# A minibinder for a viral peptidyl-tRNA hydrolase

Our target was a viral peptidyl-tRNA hydrolase.

Target sequence: MGERTLPERTGTTKEELERMASQIKSNPEEIIGKAYILLRKDLEMPEGKLAAQAGHAMDLLWDYMRTDASDEEIEEFDKWHDSGRRKIILRLKDESDMIKINNKLIEEGFKPHLIYDYGINFFDGLTFTGLVLLSTKEVKTLKRVRVY

Starting minibinder: MSEKERYRELQRLAQKYAQAAYAIYKELKDSNDGDPDAYAELKQRLDELRKAMQEALEYLYEAYYEEREERRRRQ

Folding the sequences together gives this model.
């Protein structure tokens, strides 16, 4: 059995691998910002209903960006959107906790959006299920809020 | 009312509820130590506020919601 050789025409060369690695390093994807989705744990939503709330949260953010967002907020949204659209799901203990955190976020200078659900099949009527906000800055109010 | 106007009104109403409810929750916290009648009255005010807000939101969404349900039934 002679030496194994790689056909030049069918293999990735060392130079090609090094070029690909260099391209990745010179253009690293930077994650900018987070969409914070806070959902009430006390509602004990089934998995499908819980997942739907994250969808509602994104609908609310998108609608705000299309209607009332300032140019600066749209630029912040674009940076987040173009850098991976990172989302983090945090938990709220109950309605009182949701309202407290909402108002503390406003005092800190943010614009949270309350998430509501029409209550087909699971809720008895219209229910506030959480809140959502987008930020490229540190959100001190949320620093010690647990993940869901 | 346009879809954009409805969305703006829903968020404005929801934030008004949150601000009013926050004031009531603070009063409940500050006054809970000895007067069960005052506590019960504050709880009732919160429930009335929640109900009023829910009725207003359902009114804003009623026609849209029924129209979507009719479309699903026809498919």
């Amino acid at each position: 059995m002679g030496e194994r050789t790689l056909p030049e025409r069918t293999g990735t060369t060392k130079e090609e691998l090094e070029r690909m690695a260099s391209q990745i390093k010179s253009n690293p994807e930077e994650i900018i910002g987070k969409a914070y989705i806070l959902l009430r744990k006390d509602l004990e939503m089934p998995e499908g209903k819980l997942a739907a709330q994250a969808g509602h949260a994104m609908d609310l953010l998108w609608d705000y960006m299309r209607t009332d967002a300032s140019d600066e907020e749209i630029e912040e949204f674009d940076k987040w959107h173009d850098s991976g659209r990172r989302k983090i799901i945090l938990r709220l203990k109950d309605e009182s906790d949701m309202i407290k955190i909402n108002n503390k976020l406003i005092e800190e200078g943010f614009k949270p959006h309350l998430i509501y659900d029409y209550g087909i099949n699971f809720f008895d009527g219209l229910t506030f299920t959480g809140l959502v906000l987008l930020s490229t800055k540190e959100v001190k109010t949320l620093k010690r809020v647990r993940v869901y | 009312m346009s879809e954009k106007e409805r969305y703006r009104e829903l968020q404005r109403l929801a934030q008004k509820y949150a601000q009013a409810a926050y004031a009531i929750y603070k009063e409940l916290k500050d006054s809970n130590d000895g007067d069960p009648d005052a506590y019960a009255e504050l709880k009732q005010r919160l429930d009335e506020l929640r109900k009023a807000m829910q009725e207003a939101l359902e009114y804003l969404y009623e026609a849209y919601y029924e129209e979507r349900e009719e479309r699903r039934r026809r498919q």

All the structures and changes in binding you will hear about were predicted by computer, and none was measured in the lab.

## 1. Q54K

We evaluated Q54K, which neither helped nor hurt predicted binding. On the binder's second helix, Q54 had rested against target L126. Lysine instead leaned on neighbouring G125 and hydrogen-bonded to the backbone of D124. That looked like an even trade along one target loop, and the starting design remained the current lead.

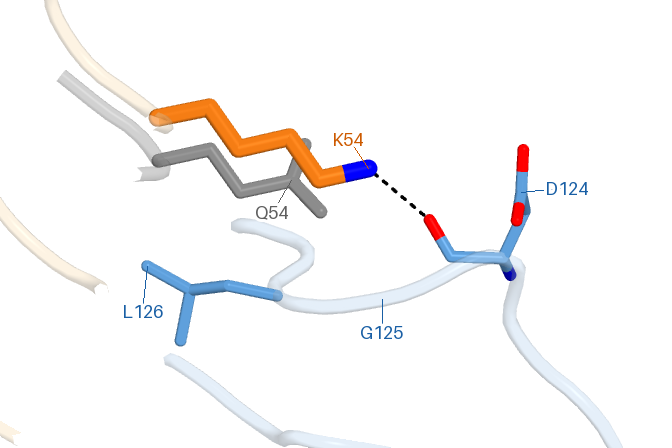
Q54K beside target D124, G125 and L126, with the old side chain in gray, the new one in orange and target residues in blue. Here and below, any dashes link polar atoms that lie close in one sampled model; the text counts only contacts that most of the models share.

## 2. Y61F

In the Y61F variant, modelled recognition of the target was intact. Further along the second helix, phenylalanine lay against target Y118 just as tyrosine had, so the hydroxyl seemed dispensable. With no advantage to show, the edit was not kept.

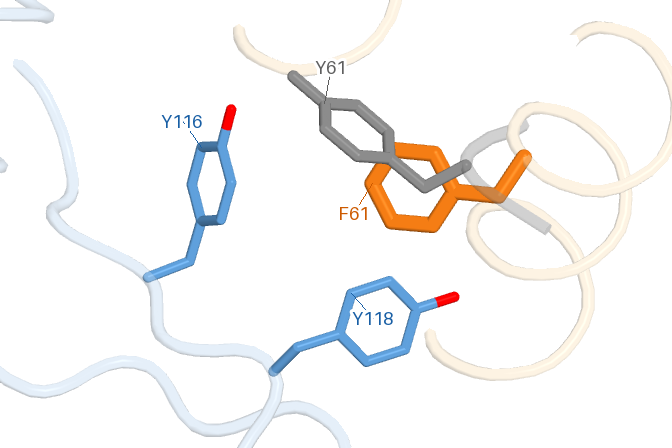
Y61F with target Y116 and Y118.

## 3. R8K

If R8K were made, binding would probably be untouched. On the binder's first helix, both arginine and lysine pressed against target D68 and formed a salt bridge with it. Either positive side chain apparently served this acidic spot, and R8 stayed.

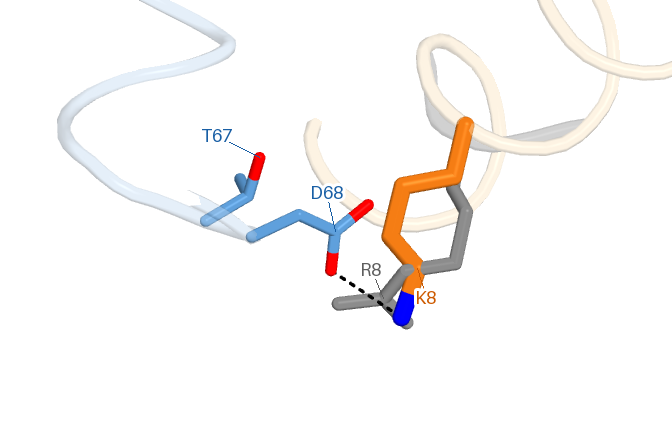
R8K with target T67 and D68.

## 4. Y7L

For Y7L, the computed result was parity with the current lead. The tyrosine, on the first helix, had lain against target L60 and D63, whereas the smaller leucine only grazed D63 and Y116. So the ring's packing may have been worth little, though the edit earned no place either.

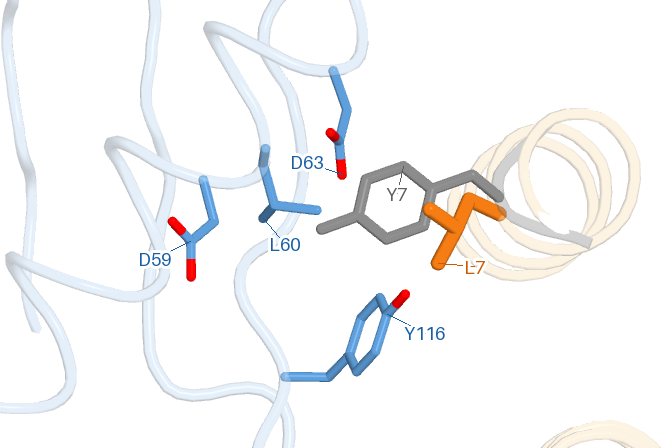
Y7L with target D59, L60, D63 and Y116.

## 5. Y65R

Y65R appeared to impair predicted binding. Y65, on the binder's second helix, had made no lasting contact with the target, yet with arginine there the complex could not be placed reliably. The contacts did not explain this loss, and Y65 was retained.

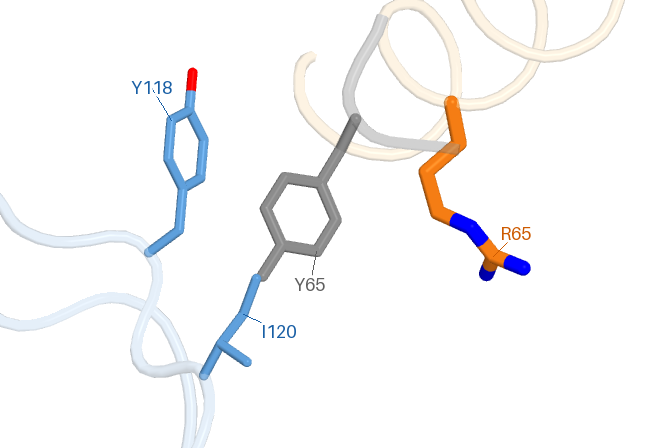
Y65R with target Y118 and I120.

## 6. Q11R

With Q11R in place, predicted binding was stronger than for the current lead. The first-helix glutamine had touched target H113 and hydrogen-bonded to the backbone of L114. Arginine left that strand for a target helix, where it lay against Y64, hydrogen-bonded to T67 and formed a salt bridge with D68. Elsewhere, binder Y22 gained a hydrogen bond to target N103.

Why might that help? Arginine is long and positively charged, so it could reach an acidic patch and pair with it as glutamine could not. This variant became the current lead.

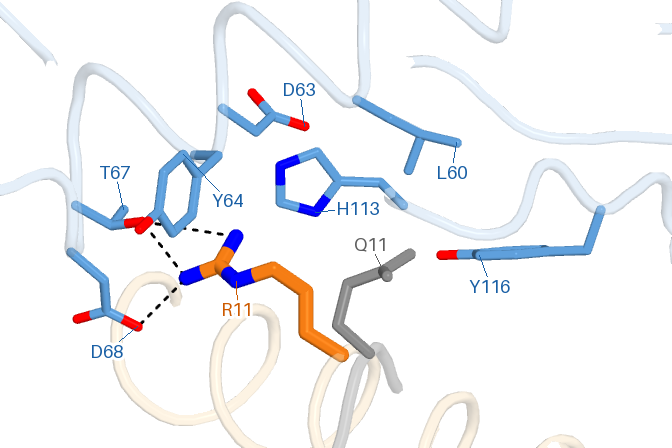
Q11R with target L60, D63, Y64, T67, D68, H113 and Y116.

## 7. Q15G

We evaluated Q15G, which badly hurt predicted binding. From the first helix, Q15 had hydrogen-bonded to target N102 and the backbone of P112. With glycine, no dependable binding arrangement emerged. Glycine has no side chain to make those bonds and also tends to loosen helices, so either effect could have been responsible. Q15 stayed.

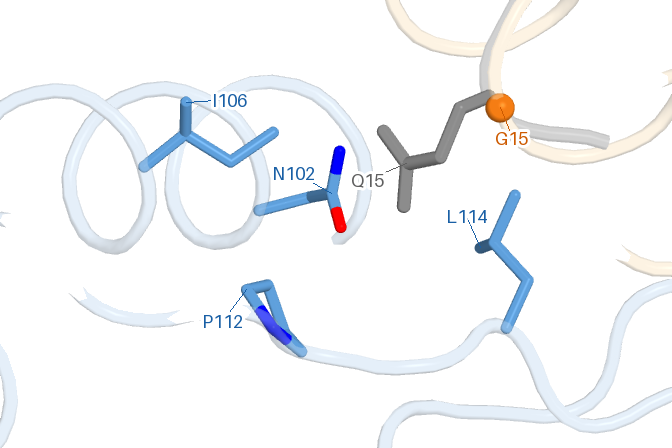
Q15G with target N102, I106, P112 and L114.

## 8. L57M

In the L57M variant, modelled recognition of the target was better. Leucine, on the second helix, had nestled against target L126 and F128. Methionine kept both and also reached Y116, and a hydrogen bond involving the backbone linked it to Y118. A longer, more flexible nonpolar chain probably fitted this aromatic-rich patch more fully. M57 joined R11 in the current lead.

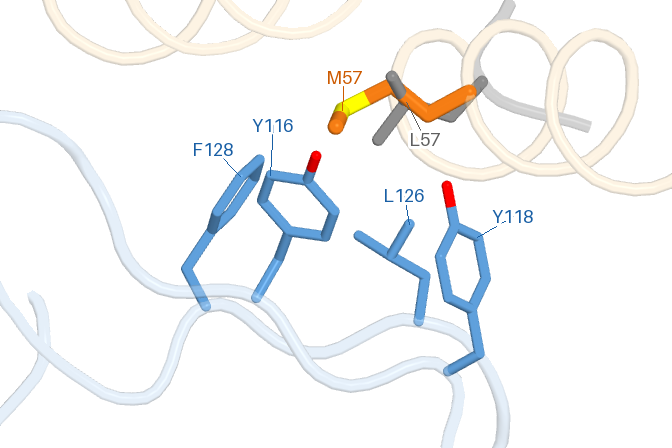
L57M with target Y116, Y118, L126 and F128.

## 9. Y25F

If Y25F were made, binding would probably be compromised. On the first helix, phenylalanine preserved the tyrosine's packing against target E95, S96 and I99, but lost its hydrogen bond to E95. Binder M57 also lost its hydrogen bond to target Y118, and binder E58 its packing there. Since the edit removed only a hydroxyl, the bond to E95 was the likeliest explanation. We kept the tyrosine.

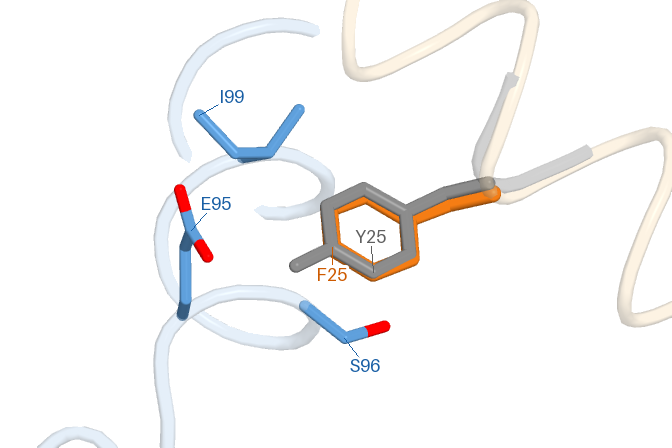
Y25F with target E95, S96 and I99.

## 10. A18Q

For A18Q, the computed result was a large loss relative to the current lead. This first-helix alanine had only brushed target I99, N102 and L114, and the glutamine variant found no convincing way to dock. Light contact need not mean spare room: the larger side chain may simply not have fitted. A18 stayed.

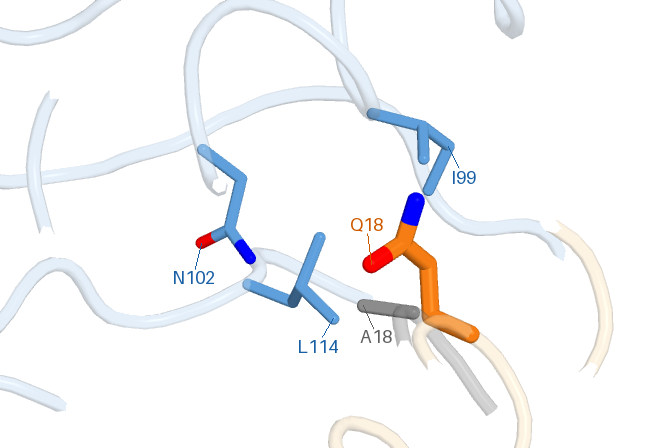
A18Q laid onto the earlier design's pose, with target I99, N102 and L114.

## 11. Y61M

Y61M appeared to improve predicted binding. Methionine sat against target Y118, as tyrosine had, while binder M57 lost its backbone hydrogen bond to that residue. The contacts alone did not account for the gain. Recall that phenylalanine here had made no difference, so perhaps a flexible chain settled against Y118 more easily than either rigid ring. The edit was carried into the current lead.

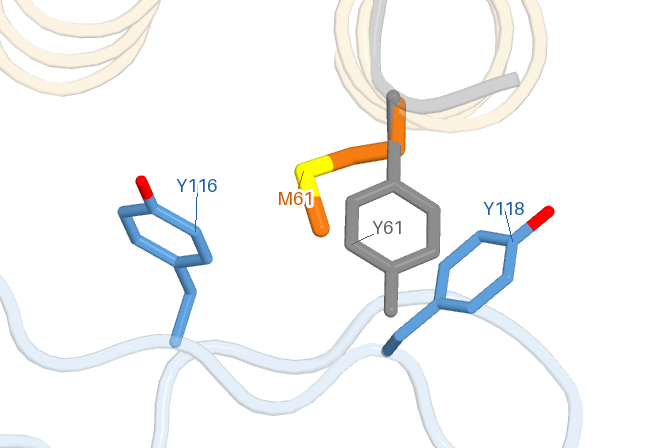
Y61M with target Y116 and Y118.

## 12. K4N

With K4N in place, predicted binding was far weaker than for the current lead. Near the start of the first helix, lysine had rested on target T67, and asparagine left the binder's placement uncertain. That modest contact hardly explained so large a drop. Lysine's reach, its charge near an acidic surface or its greater liking for helices might have mattered. K4 was retained.

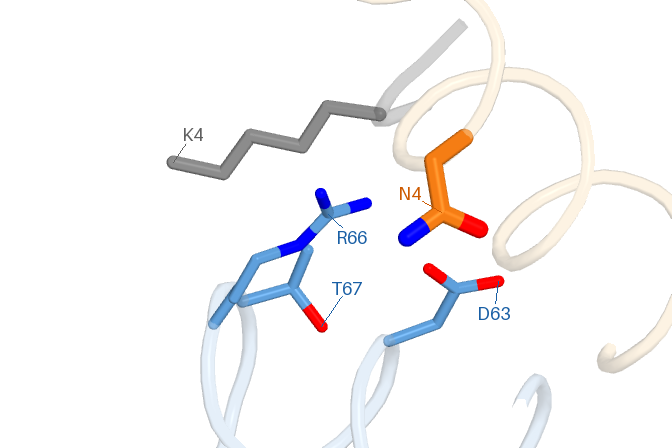
K4N laid onto the earlier design's pose, with target D63, R66 and T67.

## 13. E62S

We evaluated E62S, which neither helped nor hurt predicted binding. Glutamate and serine alike only skimmed target Y118 from the second helix, suggesting a tolerant position. Binder R11 picked up a salt bridge to target D63, with no evident benefit, and the current lead stood.

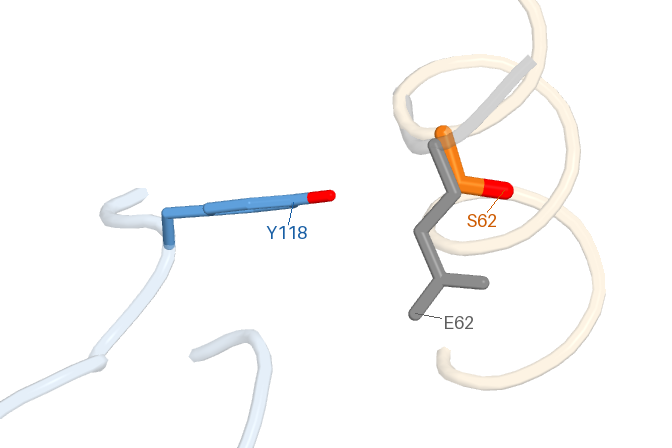
E62S with target Y118.

## 14. Y25L

In the Y25L variant, modelled recognition of the target was much poorer, and no trustworthy complex emerged. Leucine offered neither the hydroxyl that had bonded to target E95 nor the ring that had covered E95, S96 and I99. Set this beside the milder loss with phenylalanine, and both parts of the tyrosine seemed to contribute. Y25 stayed.

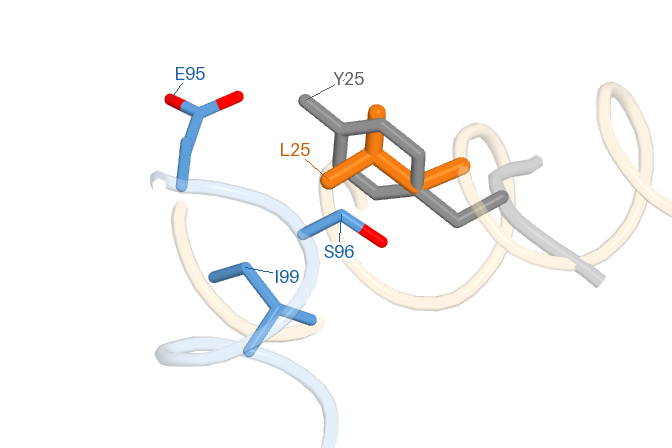
Y25L laid onto the earlier design's pose, with target E95, S96 and I99.

## 15. M57R

If M57R were made, binding would probably be severely compromised. Arginine gave up methionine's contacts with target Y116, L126 and F128 and lay against Y118 instead. Although binder M53 gained contact with L126, binder A14 lost target F128, Y17 lost its packing on E95, and E58 lost its hydrogen bond to the L126 backbone.

So length alone was not enough. A patch that accepted leucine and preferred methionine presumably had no good place for a charge, and we kept M57.

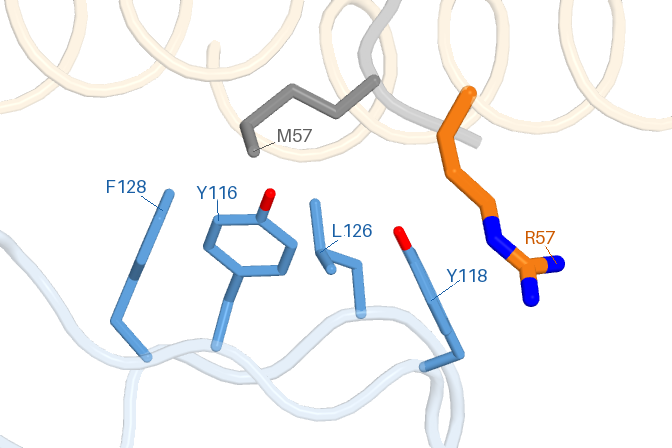
M57R with target Y116, Y118, L126 and F128.

## 16. Y17R

For Y17R, the computed result was a steep loss relative to the current lead. From the first helix, Y17 had hydrogen-bonded to target E95 while lying against both E95 and F128. You might expect arginine to suit a glutamate, but the variant could not be positioned with any certainty. Tyrosine probably served a polar and an aromatic neighbour together in a way arginine could not, and it stayed.

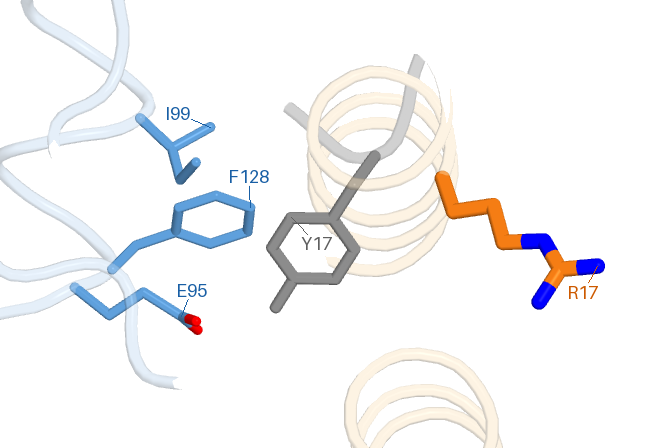
Y17R laid onto the earlier design's pose, with target E95, I99 and F128.

## 17. A18K

A18K appeared to impair predicted binding sharply. As with glutamine, no reliable docking remained once the alanine facing target I99, N102 and L114 was replaced. Both replacements were larger and more polar, which suggested a cramped, partly nonpolar space. A18 was retained.

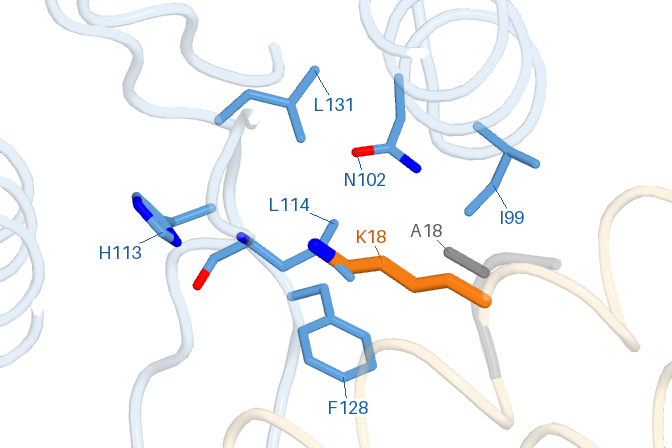
A18K laid onto the earlier design's pose, with target I99, N102, H113, L114, F128 and L131.

## 18. M53N

With M53N in place, predicted binding was stronger than for the current lead. This second-helix methionine had touched target F128 in the starting design, but by now made no consistent contact. Asparagine did settle against F128. Its compact amide may have sat more comfortably beside that ring, though this was only an inference. The edit was kept.

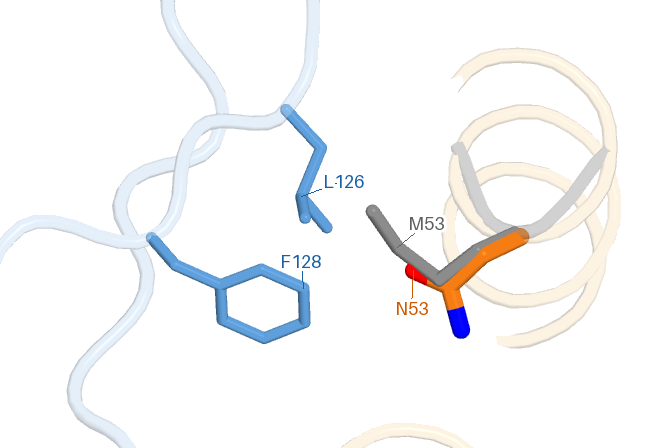
M53N with target L126 and F128.

## The resulting design

The best design overall combined Q11R, M53N, L57M and Y61M. Its predicted binding was far better than that of the starting design, and its interface was modelled with confidence.

Final minibinder: MSEKERYRELRRLAQKYAQAAYAIYKELKDSNDGDPDAYAELKQRLDELRKANQEAMEYLMEAYYEEREERRRRQ

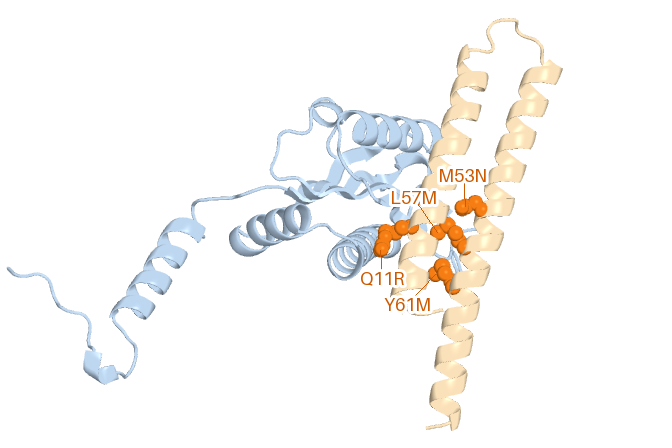
The whole final complex, with the target in pale blue, the binder in pale orange and side chains that differ from the start as orange spheres.

## What this target wanted

So what should you take away? On the binder's first helix, the predictions favored positive side chains facing target T67 and D68: lysine at 4, arginine or lysine at 8, and arginine at 11. Further along, they favored Q15 for its hydrogen bonds to target N102 and P112, a small alanine at 18, and tyrosines at 17 and 25, each offering a ring for packing and a hydroxyl for target E95.

On the second helix, they favored flexible, nonpolar methionines at 57 and 61 against the target patch of Y116, Y118, L126 and F128, with a compact asparagine at 53. Binder Y22, against target I99, K100 and N103, and binder R50, paired with target E95, also belonged to the interface but were never varied. Positions 7, 54 and 62 tolerated the replacements tried.

The predictions argued against asparagine at 4, glycine at 15, arginine at 17, 57 or 65, larger polar side chains at 18, and giving up the hydroxyl or ring at 25.